Substitutions in a minibinder against a bacterial DinB-like domain-containing protein

Target: MSERQAFLSAWERETATTLKVLRAYPGAKEAMKPHDTCRSAKELAWTFAVEGVAGAAAVQGEFKFPPPNMPKMPENWQGTLGEVERAFKKMADEVRKVDDRQLSTTIKFYTAPKQLGDVRRQDFLWLMLNDMIHHRGQFSVYLRMAGGKVPSIYGPSKDEP

Starting binder, 80 residues: SDEMFALFLQGLYVMSPDVPDELKEMFSEIMKLTANPNSDNKEIAKKIKDFKKEAKKKGKLSQEFYDKLDVIIEYFEENA

Predicted starting complex, target first:
């Protein structure tokens, strides 16, 4: 299995799990924050769309730093969820169009303080996947606090033994 | 380490869409400075402090965002 194929398999599996978690969240509580220091549920959920959009741009060779054209967060939960779904699919579709040689080319991104270096597009994609998994872990706390059931992600949870 | 701090700056990239339109130019300048090895560390810290002050007047950014900015400010002040 190539690195591209391994990434695509992981991306499709992990994004399906993330959407399962997001769909379980009660949209009426989109503004809920676990406490003052946290983003709202909608703001945190929006990071998933940003991860997909940024990754797709890196695959397409359209990546810019700093990013001039990040999409605006939609006004409501349903719009936010729709954009997350679209961004996740777009990323997968773009990865299918390229090969490992194209993904071994680089973009400029942080490698040290005050330094942009060459980062393989494939490494940037792994960063977006890792970031998504991290944010999904945070979002599971929001879901539990909002009274929703936390779906099984990697094994039994309190809500799905 | 520098690699750990680079990961912290990468987090700000993902959070940049949260920045209100009227502050996006200020934030873009900060990102350009933090991507340039010739930038003055004290200037970076000051620009981030100015951004944070203006953002608090607007009331639209999370404390989590401000906490990340504080870590970055401290880094550049300690290494000025």
């Amino acid at each position: 299995m190539s690195e591209r194929q391994a990434f695509l398999s992981a991306w499709e599996r992990e994004t399906a799990t993330t959407l399962k978690v997001l769909r379980a969240y009660p949209g009426a509580k989109e503004a809920m924050k676990p406490h003052d220091t946290c983003r709202s549920a909608k703001e945190l959920a929006w990071t998933f769309a940003v991860e997909g959009v940024a990754g797709a741009a890196a695959v397409q060779g359209e990546f810019k730093f700093p990013p001039p054209n990040m999409p605006k967060m939609p006004e409501n939960w349903q719009g936010t969820l729709g954009e997350v779904e679209r961004a996740f699919k777009k990323m997968a579709d773009e990865v299918r169009k390229v090969d490992d040689r194209q993904l071994s080319t680089t973009i400029k991104f942080y490698t040290a303080p005050k330094q942009l270096g060459d980062v393989r597009r494939q490494d940037f994609l792994w960063l977006m996947l890792n970031d998504m998994i991290h944010h999904r872990g945070q979002f599971s706390v929001y879901l539990r606090m909002a009274g929703g059931k936390v779906p099984s992600i990697y094994g039994p949870s309190k809500d799905e033994p | 380490s520098d690699e750990m701090f680079a990961l912290f700056l990468q987090g700000l990239y993902v959070m940049s869409p949260d920045v209100p339109d009227e502050l996006k130019e200020m934030f873009s300048e900060i990102m350009k400075l933090t991507a340039n090895p010739n930038s003055d560390n004290k200037e970076i810290a000051k620009k981030i402090k100015d951004f944070k002050k203006e953002a608090k007047k607007k009331g639209k950014l999370s404390q989590e965002f401000y906490d990340k900015l504080d870590v970055i400010i401290e880094y550049f002040e300690e290494n000025a």

At the start, the binder's first two helices lay against the target's F63–P67 loop and its F109–L116 stretch of strands and loop, while the fourth helix reached target T37 and R39. Structures and effects were all computed, and none was measured experimentally. Each mutant was compared with the reference, meaning the best design up to that point. Substitutions always refer to the binder.

For binding to the target, Q10G, T34K and S39G together were predicted to be highly detrimental. Binder Q10 and T34 had hydrogen bonded to target Y110, and T34 and S39 had used their backbones to hold target K114. The mutant had no reliable pose, so new contacts could not be read. Losing the polar side chains around Y110 was a plausible cause.

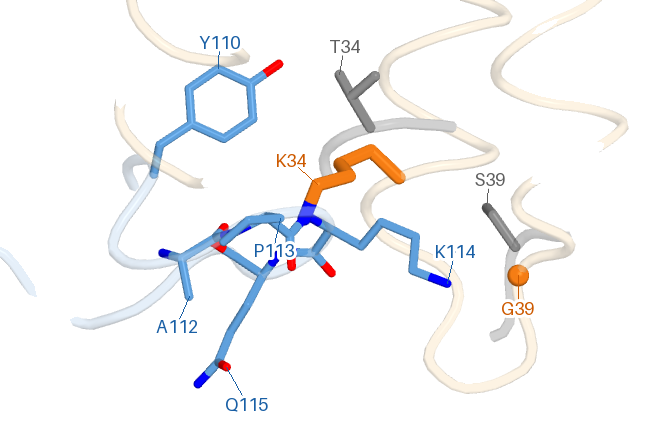
T34K and S39G overlaid on the earlier pose near target Y110 and K114, with old side chains gray, new ones orange and target residues blue. Only one of the repeated predictions is pictured each time, with dashes for its possible hydrogen bonds; a bond that most other predictions lack is treated as absent in the text.

With Y13F and A35I swapped in, the binder ended up weaker in the model. In helix 1, F13 kept the tyrosine's hydrophobic partners, target F63, F65, P67, F109 and F124. In helix 2, I35 added target P66 and Y110 to the alanine's F65 and L116, but binder M31 lost target P67 and binder K32 lost P66. The branched side chain may have displaced its neighbors, though the missing hydroxyl could also have mattered.

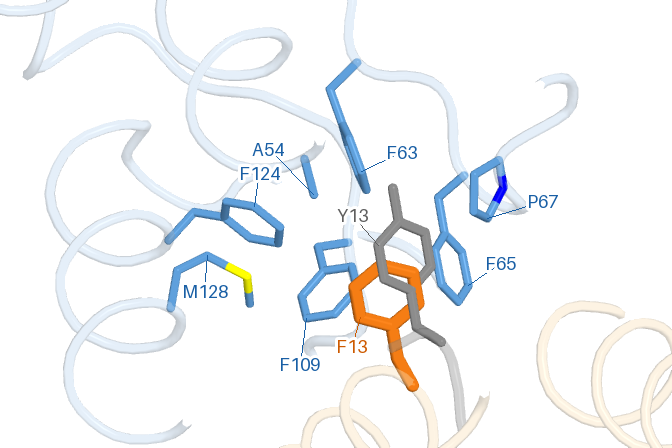
Y13F among target F63, F65, P67, F109 and F124.

Per the model, P17F, Q63D and E78K probably boosted affinity by a large margin. Binder P17, in helix 1, had touched target V50 and M70, whereas F17 spread across V50, E51, A54 and M128. In helix 4, position 63 gave up target T37, and position 78 made no lasting contact either way. Burial of the new ring was the likeliest explanation, although it was not tested alone. This mutant became the reference.

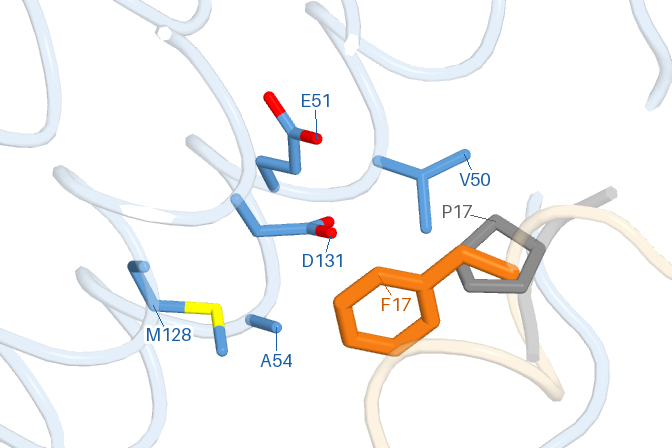
P17F beside target V50, E51, A54 and M128, with the old binder overlaid on the new pose.

The combination L9F, S16K and F76Y was computed to be very harmful to binding. Binder S16, which had only grazed target P67, became a lysine forming salt bridges with target E51 and D131. However, the pose shifted: F9 lost the leucine's contacts with target Y110 and P113, and binder Q10 lost its bond to the Y110 backbone. Binder Y76 stayed on target K114. The new charge pairs apparently could not compensate for loosening helix 1.

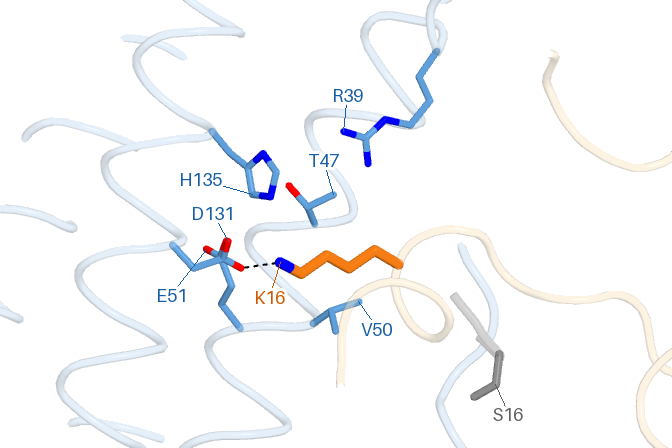
S16K near target T47, V50, E51 and D131, with the old binder overlaid on the new pose.

Putting in M31W, P37Y and K60Y left a much weaker predicted binder. The flexible binder M31 had lain along target F65, P66 and P67, while the tryptophan reached only F65 and Y110. Binder loop residue Y37 gained backbone bonds to target K114, but Y60 dropped the lysine's salt bridge with target E43. The binder also moved, with helix 1 losing target T111, A112 and P113, perhaps to accommodate the rigid indole.

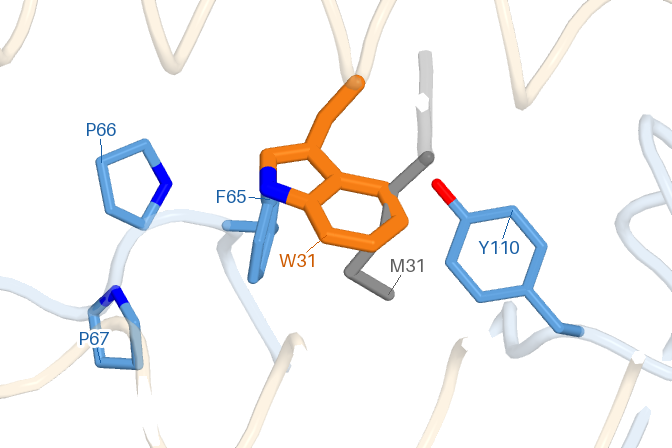
M31W next to target F65, P66, P67 and Y110.

According to the model, F5V and A6V likely raised affinity. Near the start of helix 1, V5 still touched target P113, and V6 added P113 to the alanine's T111 and A112. Further along, binder F17 gained target P67, and binder V14 traded target L127 and D131 for M128, although binder L9 lost P113. Compact hydrophobic side chains seemed to suit this turn in the target. Both valines were carried into the new reference.

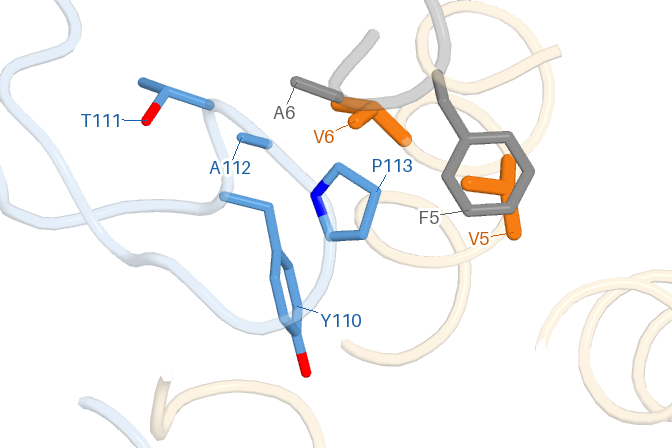
F5V and A6V against target T111, A112 and P113.

For predicted binding, V14F with S62P was detrimental. Binder F14 added target V50, F109 and F124 to the valine's M128, but the adjacent binder Y13 lost F124, suggesting that the rings competed for space. In the loop before helix 4, position 62 moved from target C38 to R39, and binder D63 and E64 lost hydrogen bonds to target T37 and Q138, respectively.

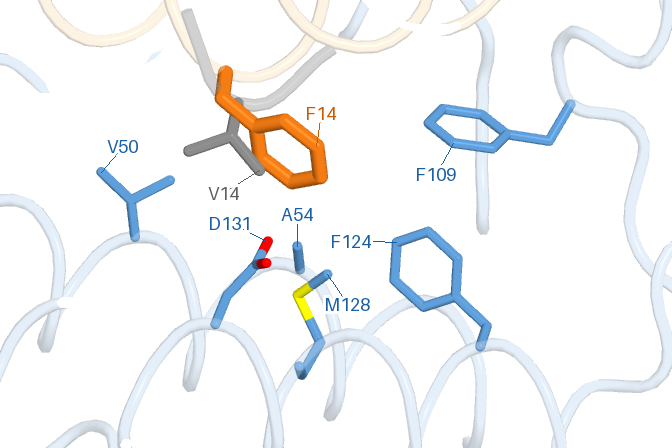
V14F among target V50, F109, F124 and M128.

Given Y13I and K78E, the binder came out far weaker in the prediction. Binder I13 kept target F63, F65, P67 and F109, but lost F124 and the hydrogen bond that the reference's tyrosine made to the target K64 backbone. Position 78 remained out of steady contact. That pointed to isoleucine filling the aromatic pocket poorly, although a charge effect from K78E was not excluded.

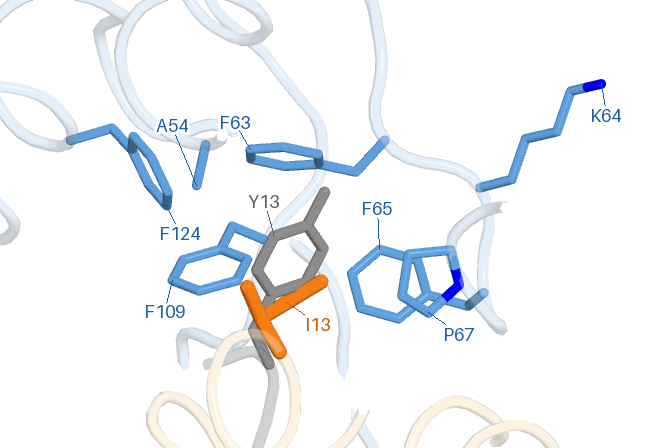
Y13I with target F63, K64, F65, P67, F109 and F124.

The model suggested that V14Y and E64H lowered affinity. Binder Y14 reached target V50, E51 and M128 and hydrogen bonded to D131, but binder Y13 lost target F124 and K64. As with F14, a ring here seemed to disturb its neighbor. Binder H64 touched target C38 and hydrogen bonded to R39, replacing the glutamate's salt bridge to R39 and bond to Q138.

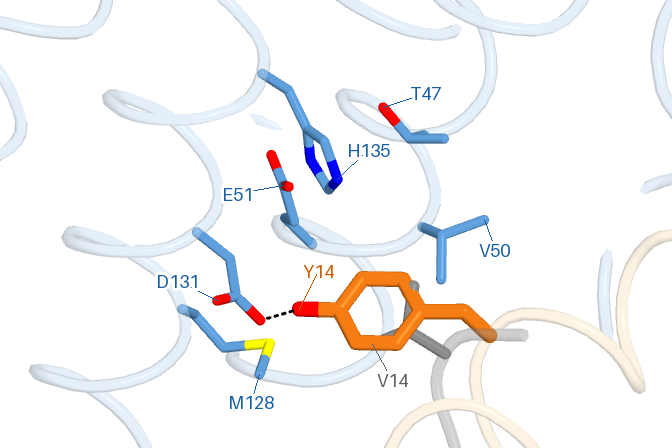
V14Y near target V50, E51, M128 and D131.

Y13E, N41D and Y75E were expected to be severely detrimental to binding. The pose shifted, and binder E13 left the aromatic pocket for target R39 and H135, ending up near the like-charged D131. Burying a carboxylate among phenylalanines is costly, which may explain the move. In helix 3, D41 turned a hydrogen bond with target K114 into a salt bridge, while in helix 4, E75 lost the tyrosine's contact with target P113.

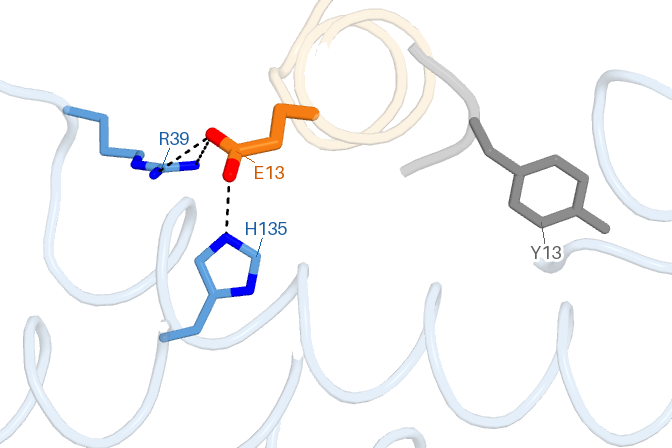
Y13E beside target R39 and H135, with the old binder overlaid on the new pose.

Swapping in D2G, L9F and L12F gave a much weaker binder in the model. Binder G2 lost target P113, and position 12 remained at the fringe of target Y110. Binder F9 extended from Y110 to P113 and K114, but binder V6 lost P113, Q10 stopped packing on Y110, and Y13 lost its bond to target K64. The extra bulk may have unseated helix 1.

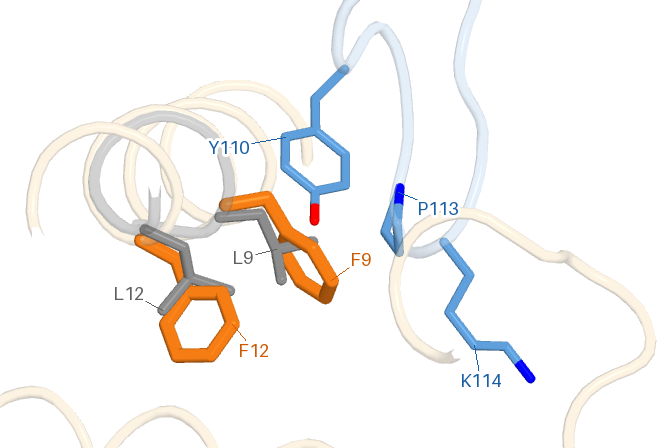
L9F and L12F by target Y110, P113 and K114.

Per the calculation, L9F, T34Q and A35W probably cut affinity sharply. Binder F9 touched only target Y110, as the leucine had. Binder Q34 lost the threonine's hydrogen bond to Y110 but gained bonds to the target backbone at K114 and Q115, and W35 bonded to Y110 instead. Meanwhile, binder M31 left target P66 and P67. As with I35, enlarging the alanine may have pushed helix 2 off the proline loop.

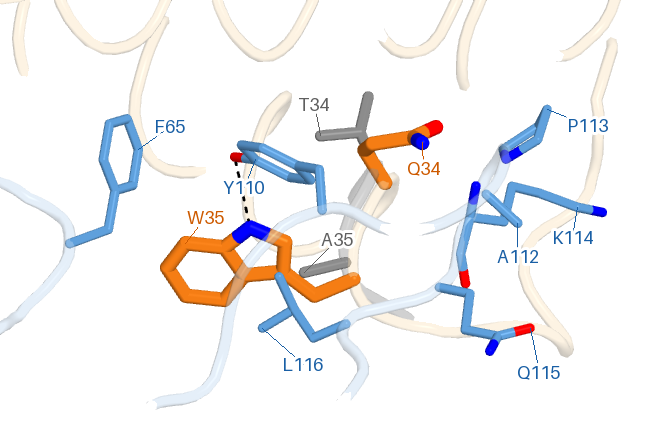
T34Q and A35W among target F65, Y110, K114, Q115 and L116.

For binding, L33K, K60G and E64R were predicted to be beneficial. Position 33 stayed marginal to target K114. Binder G60 made a backbone hydrogen bond with target T37, where the reference's lysine had no stable contact, and glycine's flexibility may have allowed this. Binder R64 exchanged the glutamate's partners, target R39 and Q138, for packing and a hydrogen bond with H134. The credit could not be divided, and all three entered the new reference.

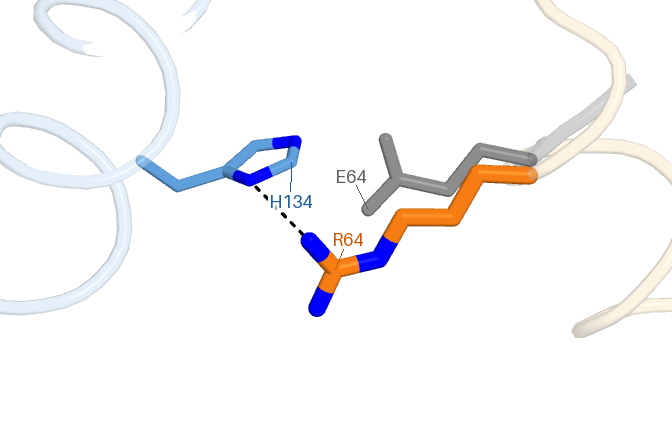
E64R at target H134, with the old binder overlaid on the new pose.

With F17P and L61F, the modelled binder ended up far weaker. Binder F17 had covered target V50, E51, A54, P67 and M128, whereas the proline touched only P71 and K72 in a shifted pose. Binder F61 lost the leucine's faint contact with target T37. This fitted the earlier inference that the ring at 17 anchored helix 1, though again it was not changed alone.

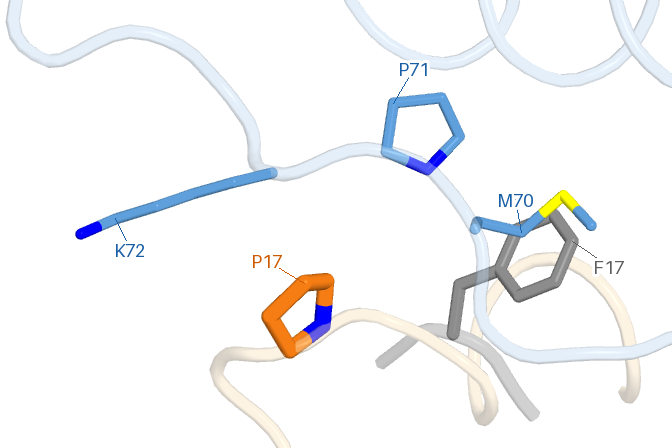
F17P near target M70, P71 and K72, with the old binder overlaid on the new pose.

In the model, V14I, P37I and G60A likely reduced affinity greatly. Binder I14 kept target M128 but traded L127 and D131 for V50, while binder F17 lost target E51 and A54, and binder D18 lost its bond to target H135. Binder I37 gained backbone bonds to target K114, but A60 lost the glycine's bond to target T37. Even one added carbon at 14 or 60 may have been too much.

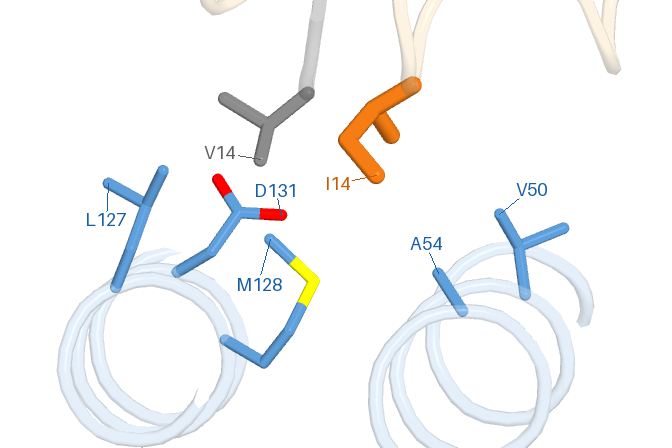
V14I among target V50, L127, M128 and D131.

L9Q, L12Y and R64K were computed to be strongly detrimental, and no trustworthy pose emerged. Binder L9 had rested on target Y110 and P113, L12 had skimmed Y110, and R64 had held target H134. A polar glutamine on that hydrophobic surface was a reasonable suspect, but there were no new contacts to confirm it.

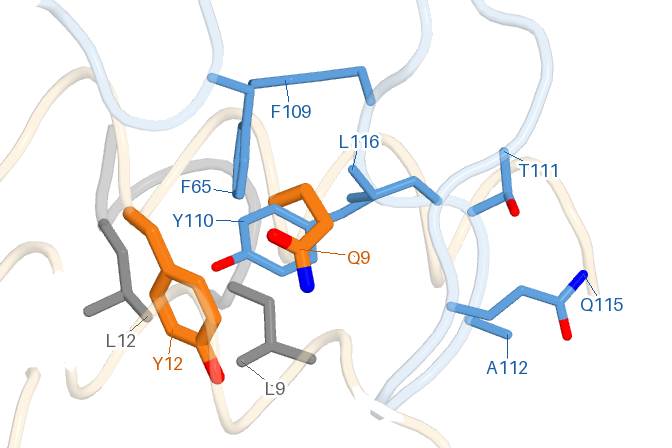
L9Q and L12Y overlaid on the earlier pose near target F65, F109 and Y110.

Introducing Q10I, Y13L and F76E made for a weaker predicted binder, docked in a different way. Binder I10 lost target F109 and Y110, and its side chain could not replace the glutamine's hydrogen bond. Binder L13 left the aromatic pocket for target T47 and V50, and position 76 moved from target K114 to P113. Changing positions 10 and 13 together probably removed what held helix 1 in register.

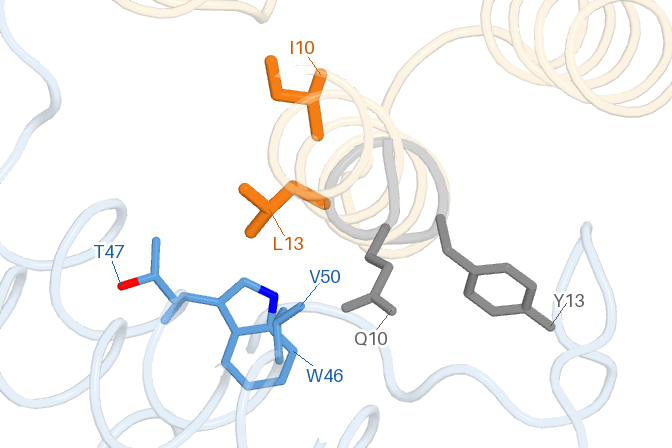
Q10I and Y13L with target W46, T47 and V50, with the old binder overlaid on the new pose.

The best design overall carried F5V, A6V, P17F, L33K, K60G, Q63D, E64R and E78K. It had a confidently modelled interface and was predicted to bind far better than the start.

Final binder: SDEMVVLFLQGLYVMSFDVPDELKEMFSEIMKKTANPNSDNKEIAKKIKDFKKEAKKKGGLSDRFYDKLDVIIEYFEKNA

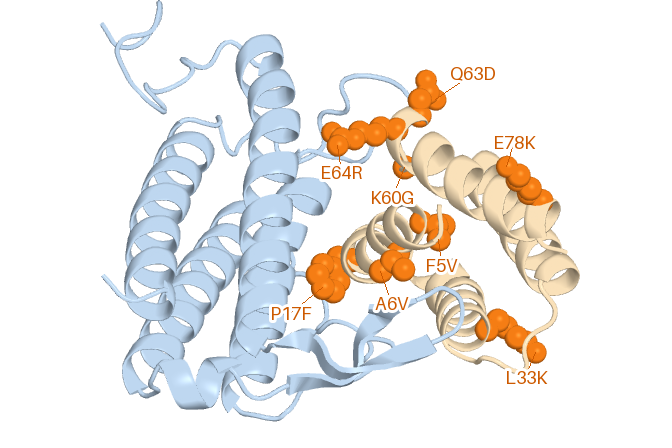
The whole final complex, with the target pale blue, the binder pale orange and side chains that differ from the start as orange spheres.

The predictions favored an interface carried by helix 1, with tyrosine at binder position 13 in the pocket of target F63, F65, P67, F109 and F124, and phenylalanine at 17 over target V50, A54 and M128. Around these, they favored valines at 5, 6 and 14, leucine at 9, and glutamine at 10 to bond the target Y110 backbone. In helix 2, flexible M31 and small A35 suited the target's F65 loop, with T34 bonding to target Y110 and K114. At the edge, the preferred design had binder G60 at target T37 and binder R64 at target H134.

Since substitutions came in groups, these preferences were inferences. The predictions argued against replacing binder Y13 or F17, putting phenylalanine or glutamine at 9, or adding bulk at 14, 31 or 35. Extra contacts and salt bridges generally did not pay when they came with the loss of neighboring ones.